# Side-chain swaps in a minibinder against a YhcH/YjgK/YiaL family protein

The surface that the binder covers on its target, a bacterial YhcH/YjgK/YiaL family protein, is built from strands and loops. The strands present mostly aliphatic and aromatic side chains, while the loops contribute glycine, aspartate and arginine.

Target sequence: MILAPLAHAERYLALHPLFSEAFAFLRRFDLDTLAPGIHAVRGDSVFAIVEAAEGRTREAARLESHRRYIDIQLILEGVDEMGWRPLSQCRQPLGDHDEDRDIRFFADAPATWVAAHAGMFCVFFPEDAHAPLVSSGPLRKVVMKVAVDASP

The binder is a helical miniprotein of 69 residues, which at the outset cannot be placed reliably on the target.

Starting sequence: RILSPLAARVVRMIRKALKRNGLSDDEIDRVVDYLVDEHDGEPGDLYYYYENFEHNDEDFRDFYDDFFR

Predicted structure:
Amino acid sequence: MILAPLAHAERYLALHPLFSEAFAFLRRFDLDTLAPGIHAVRGDSVFAIVEAAEGRTREAARLESHRRYIDIQLILEGVDEMGWRPLSQCRQPLGDHDEDRDIRFFADAPATWVAAHAGMFCVFFPEDAHAPLVSSGPLRKVVMKVAVDASP
Amino acid sequence: RILSPLAARVVRMIRKALKRNGLSDDEIDRVVDYLVDEHDGEPGDLYYYYENFEHNDEDFRDFYDDFFR
């Protein structure tokens, strides 16, 4: 997993061929005005989910993992506390992988917690189980989905 | 109509949400065909309906009552 301020994004562009497109979207001047919901960037290889949430407790959060997509989660407002655990250490699945949502949940407790403040992003690869949206108040974020196997 | 890959995935998510709300396969086909045609298969518009069907029982119930009147 990666936790960094958006200003450092160029350090990570070499990790995937489509990261330059994903981070270009996150640097849009009009990013803060985008409607909640899904925004296509490059077919289904790169897309964004714009999200506003009330925040939840650590107890209510569940570890999730994705197989087809890498997450780049940029915090726009508020603070998103995110639990983390290597997927290889998750032993308590809560059902099967949902192929259409590209998600599986786990009852395992996070091993680590990080706090992403406004202007910071996290990258979660398929091996990174994460429990997001923990906050004492409302938050707003953009989740970029980058297809693992896609290239320009 | 040919859906973009992203729109096609959102349609599959809609179908599952409608199934969880108790619609029959015929009812699901009718709703999906209507939504795709009404919104020209645009994934953003379709995603709005997915969110309402998945997370808001009141909005789903109002839609169901109006659509199947």

Each trial makes one swap in the best design so far and is compared with that design. All structures and outcomes are computed predictions, and none has been tested by experiment.

## Trial 1: V36I

The swap V36I, in the binder's second helix, leaves the prediction essentially unchanged. Isoleucine adds a methylene group to a similar branched side chain, and with either residue the binder lacks a dependable position on the target. The starting design is retained.

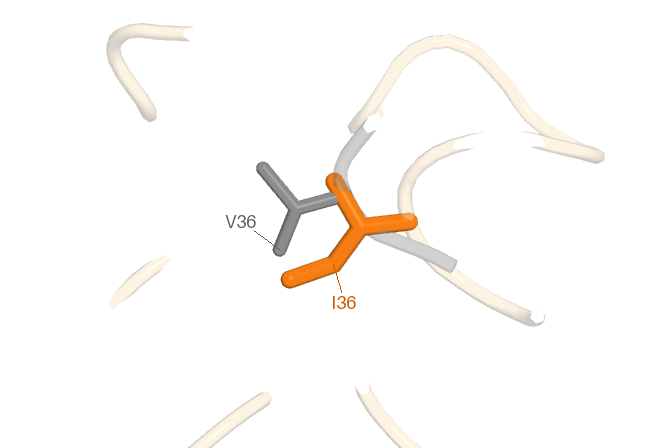
The V36I swap, with the old side chain in gray and the new in orange; target residues, blue in close-ups, are here too distant to be drawn. These views use one predicted model apiece and draw its polar contacts as dashes; the text goes by what most predictions agree on, which may be fewer bonds.

## Trial 2: R12K

With R12K, in helix 1, the design comes out ahead in the prediction, and the swap is kept. The previously unplaced binder now settles on the target, with its Lys12 grazing target Asp100. Both side chains are positive, and so slight a contact does not by itself explain the gain.

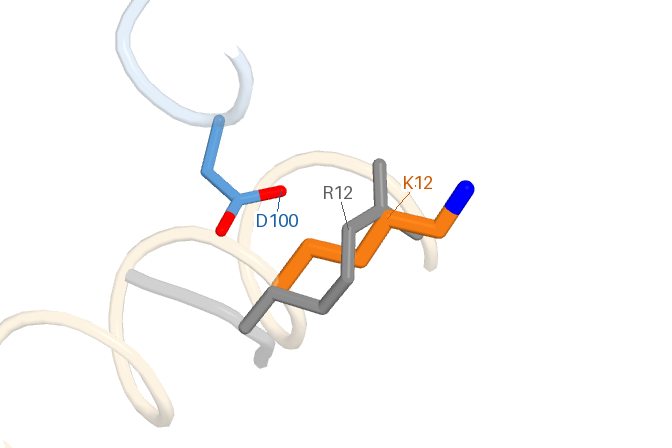
The R12K swap, shown with target Asp100.

## Trial 3: P5A

P5A, early in helix 1, underperforms in silico. Binder Pro5 rests against Gly43 and Asp44 in a target loop, whereas alanine keeps only the contact with Asp44. The proline ring probably fits this loop more fully than a methyl group can, and Pro5 stays.

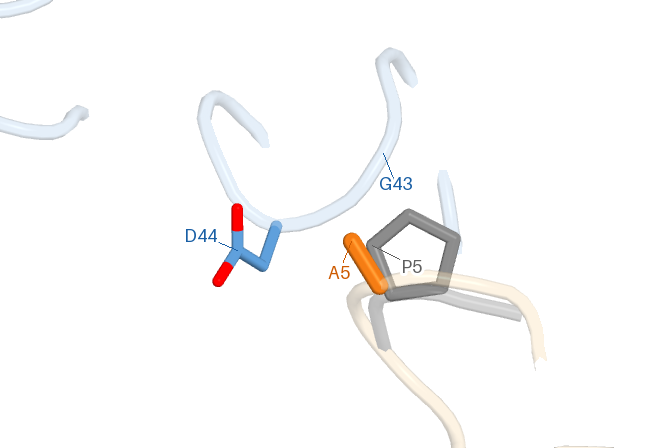
The P5A swap, with target Gly43 and Asp44.

## Trial 4: G44S

The swap G44S, in helix 3, is predicted to be advantageous and is carried forward. Serine, like the glycine before it, only brushes target Ile38, but elsewhere binder Lys12 now sits firmly against target Asp100. Serine restricts the backbone more than glycine does, so it may act by steadying the helix.

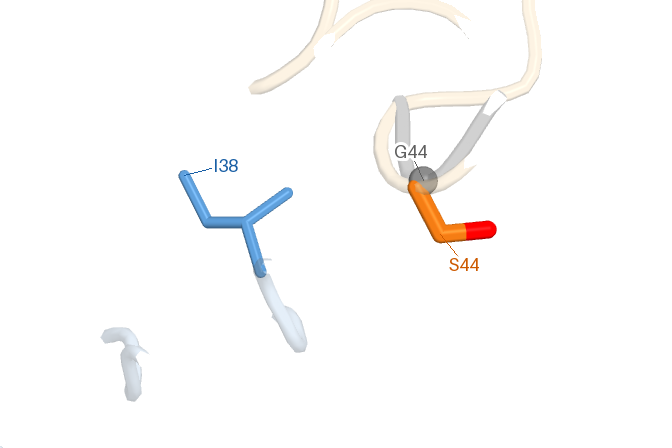
The G44S swap, shown with target Ile38.

## Trial 5: H55Q

H55Q, further along helix 3, is level with the best design so far by the score. Neither histidine nor glutamine makes a lasting contact with the target, which is consistent with the neutral result. The swap is not adopted.

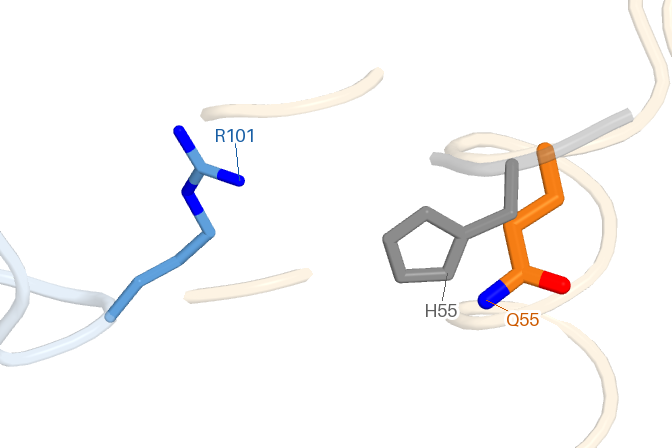
The H55Q swap, with target Arg101 in view.

## Trial 6: K12E

On making K12E in helix 1, predicted affinity falls. Binder Lys12 lies against target Asp100, and glutamate puts a negative charge near that acidic side chain. Repulsion between the carboxylates is a likely cause, and lysine is retained.

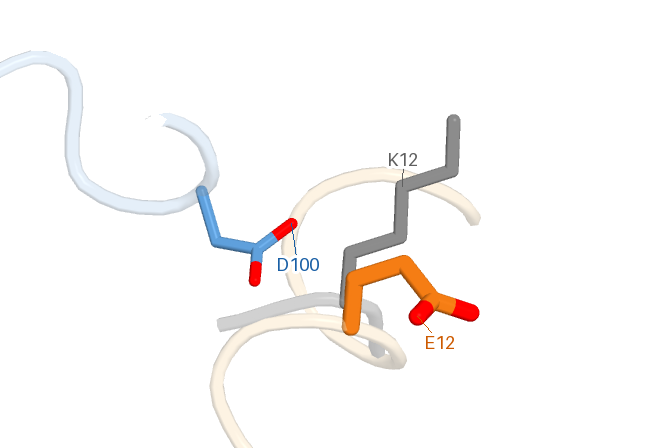
The K12E swap, together with target Asp100.

## Trial 7: L6F

L6F, in helix 1, is predicted to be severely damaging. Binder Leu6 nestles among Ile38, Ala40 and Phe47 on the target's strands, and with phenylalanine the binder can no longer be placed with confidence. Both residues are hydrophobic, so the difficulty probably lies in the size and flat shape of the ring. Leu6 stays.

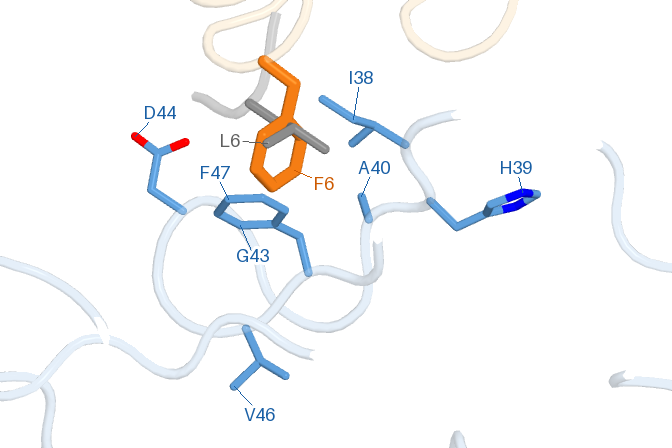
The L6F swap, with target residues including Ile38, Ala40 and Phe47.

## Trial 8: R20I

The variant carrying R20I, in helix 1, outperforms the best design so far in silico and replaces it. Binder Arg20 forms a salt bridge with target Asp98 but also lies near the positive charge of target Arg101, which the uncharged isoleucine merely skims.

Neighbouring contacts shift as well. Binder Lys16 comes to lie against target Arg101 and gives up its salt bridge to target Asp100, and binder Lys12 loosens its contact with that aspartate. Relief of repulsion and the new packing may together outweigh the lost salt bridges.

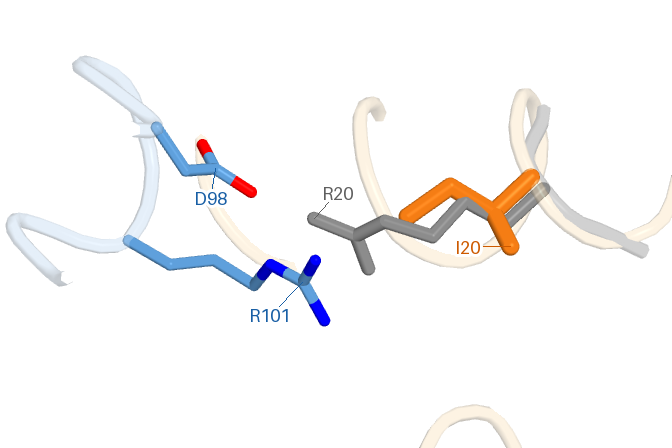
The R20I swap, with target Asp98 and Arg101.

## Trial 9: Y47T

With Y47T, in helix 3, the design comes out far behind in the prediction. Binder Tyr47 spreads over target Gly37, Ile38 and Ile49, whereas the threonine variant has no reliable binding position. A short, branched side chain presumably cannot cover this nonpolar patch as the aromatic ring does. Tyr47 is retained.

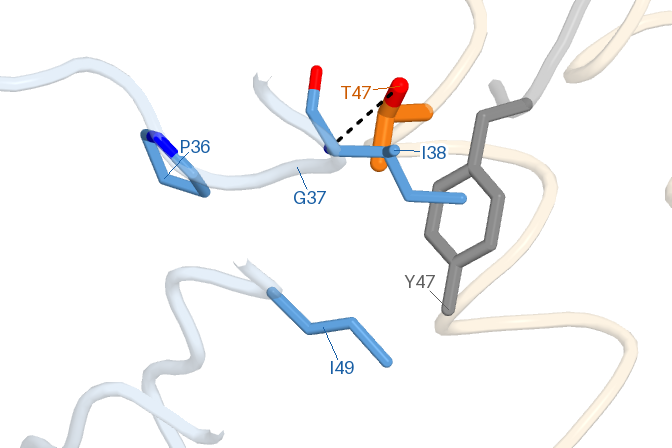
The Y47T swap, with target Pro36, Gly37, Ile38 and Ile49.

## Trial 10: M13E

M13E, in the middle of helix 1, is greatly inferior by the score and is discarded. Binder Met13 lies along target Arg101, and with glutamate the placement of the binder becomes uncertain. Although glutamate could in principle pair with arginine, this arginine is flanked by target Asp100 and Asp102. A flexible, nonpolar side chain probably suits the acidic loop better than another negative charge.

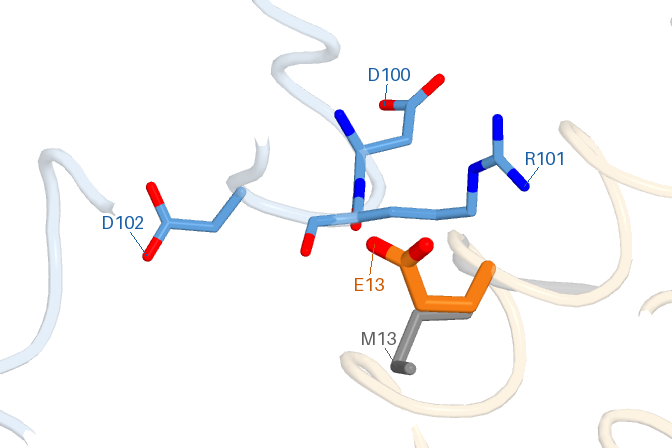
The M13E variant laid onto the earlier design's pose, with target Asp100, Arg101 and Asp102.

## Trial 11: I20V

The swap I20V, in helix 1, is predicted to be tolerated, with no clear gain. Valine makes the same glancing contact with target Arg101 as isoleucine, suggesting that the extra carbon matters little. Binder Glu54 also comes to rest against Arg101, without evident benefit, and Ile20 remains.

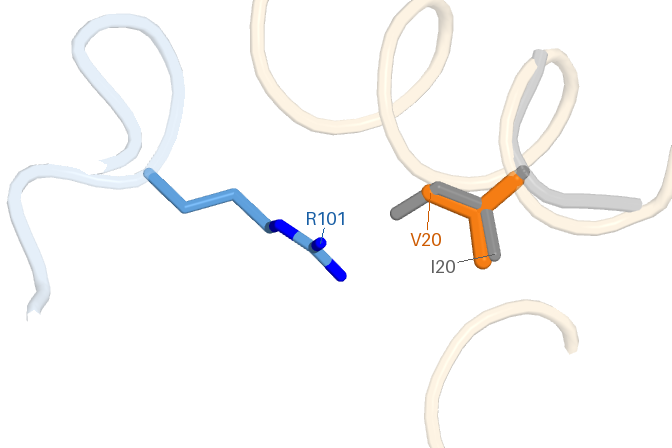
The I20V swap, shown with target Arg101.

## Trial 12: K12R

K12R, which restores the starting residue in helix 1, underperforms in silico. Lysine and arginine each make only marginal contact with target Asp100, so the contacts leave the difference unexplained. The result nevertheless agrees with Trial 2, and Lys12 is kept.

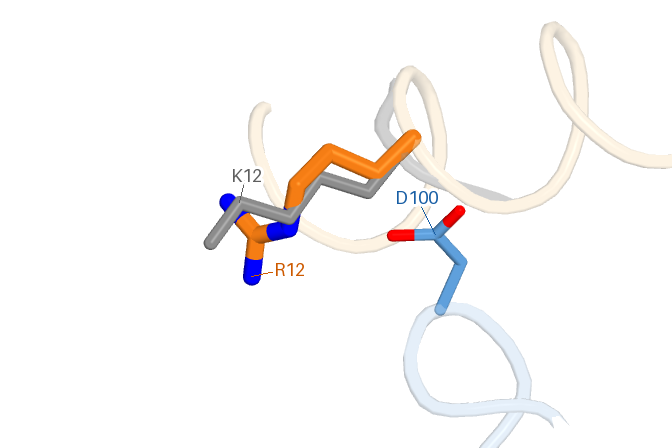
The K12R swap, with target Asp100 in view.

## Trial 13: L6H

When L6H is introduced in helix 1, predicted affinity falls steeply. The seating of binder Leu6 against target Ile38, Ala40 and Phe47 gives way to a complex with no trustworthy arrangement. Histidine is more polar than leucine, but nonpolar phenylalanine also fares badly here, so a poorly fitting ring is a plausible common cause. Leucine is retained.

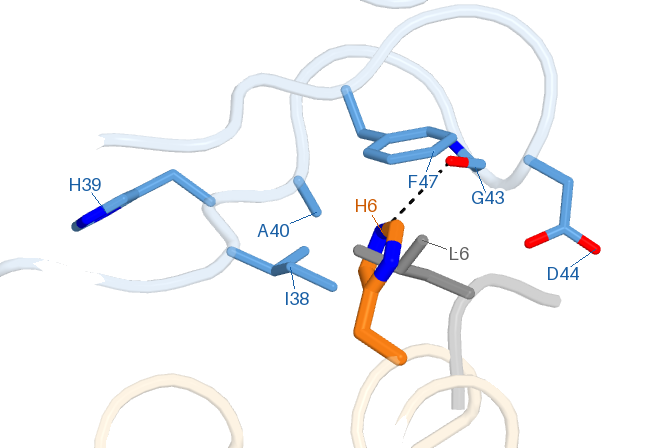
The L6H swap, with target residues including Ile38, Ala40 and Phe47.

## Trial 14: M13F

M13F, in helix 1, comes out behind in the prediction. Phenylalanine preserves the contact that methionine makes with target Arg101 and extends to target Asp100, so wider contact does not guarantee improvement. The rigid ring may adapt less well to the charged loop, though it costs less than glutamate does. Met13 stays.

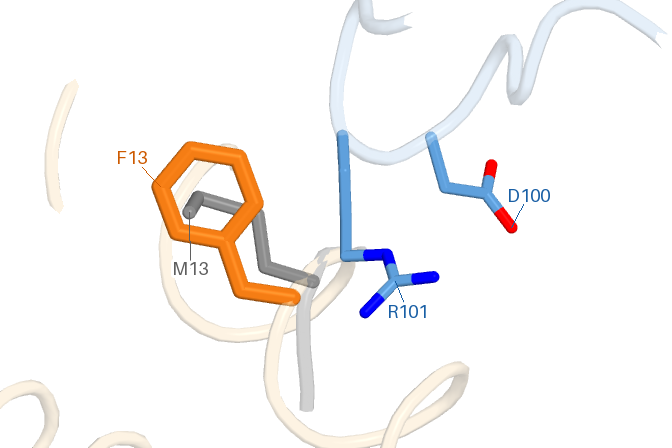
The M13F swap, with target Asp100 and Arg101.

## Trial 15: L6F

L6F, now made in a design that carries Ile20, is again far inferior by the score and is set aside. Once phenylalanine replaces the leucine that meets target Ile38, Ala40 and Phe47, the binder loses its well-defined position. The preference for leucine thus holds with either arginine or isoleucine at binder position 20.

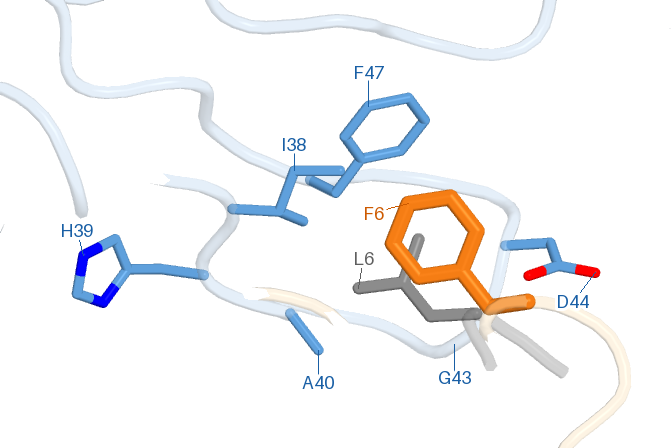
The L6F swap, with target Ile38, Ala40, Phe47 and neighbouring residues.

## Trial 16: K16R

With K16R, in helix 1, predicted affinity is about the same. Arginine lies against target Asp98, Asp100 and Arg101, as lysine does. It adds a salt bridge to Asp98 but brings its charge close to that of Arg101, and these effects may cancel. Binder Glu54 also gains contact with target Arg101, as in Trial 11. The design keeps Lys16.

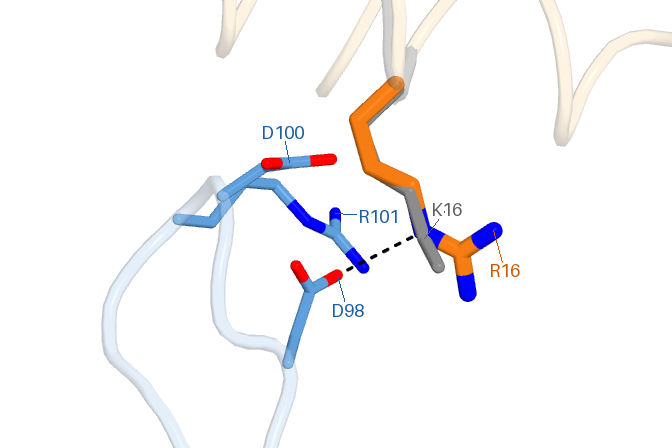
The K16R swap, with target Asp98, Asp100 and Arg101.

## Trial 17: E51R

On making E51R in helix 3, predicted affinity rises, and the swap is adopted. The binder's glutamate has no persistent contact with the target, whereas arginine forms a salt bridge with target Glu51, a strand residue that happens to share its number. The long, positive side chain probably helps by supplying a partner for this carboxylate.

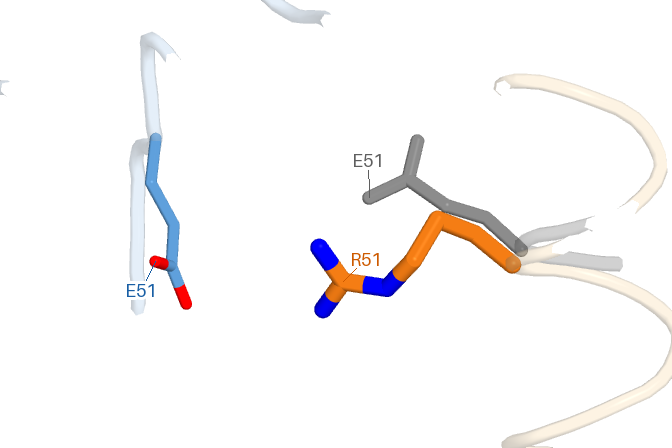
The binder's E51R swap, shown with the target's Glu51.

## The final design and the preferences of the target

The best design overall carries R12K, R20I, G44S and E51R. It is far superior to the starting design by the score, and its interface is predicted with confidence.

Final sequence: RILSPLAARVVKMIRKALKINGLSDDEIDRVVDYLVDEHDGEPSDLYYYYRNFEHNDEDFRDFYDDFFR

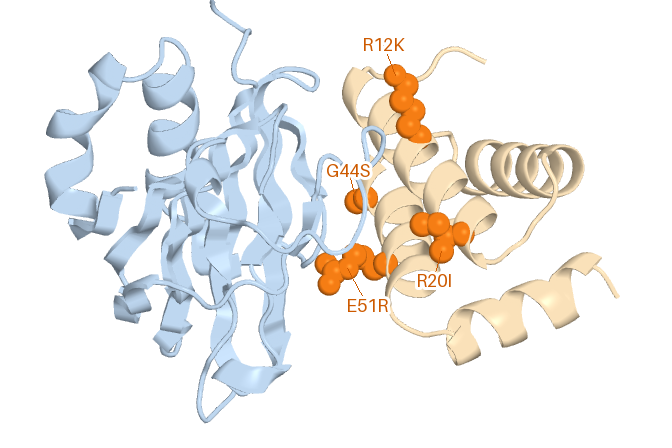
The whole final complex, with the target in pale blue, the binder in pale orange and the side chains that differ from the start as orange spheres.

The predictions favor a binder that meets the target through helices 1 and 3 and covers its nonpolar strand residues with closely fitting side chains. Binder position 6 calls for leucine against target Ile38, Ala40 and Phe47, and position 47 for a broad side chain such as tyrosine over target Gly37, Ile38 and Ile49. Proline is preferred to alanine at position 5, beside target Gly43 and Asp44. Binder Arg9 also lies against target Phe47 and Tyr69, near the like charge of Arg68, although no trial tests it.

At the target's charged loop, the predictions favor flexible methionine at binder position 13, lysine at 12, lysine or arginine at 16, and uncharged isoleucine or valine at 20. Binder Tyr50 rests on target Arg101 and binder Glu54 forms a salt bridge with it, though their contributions are untested. Elsewhere on helix 3, arginine is favored at position 51 to pair with target Glu51, and serine is preferred to glycine at 44.

The changes predicted to cost most are phenylalanine or histidine at binder position 6, threonine at 47 and glutamate at 13. Phenylalanine at 13 and glutamate or arginine at 12 cost less, but are also best avoided.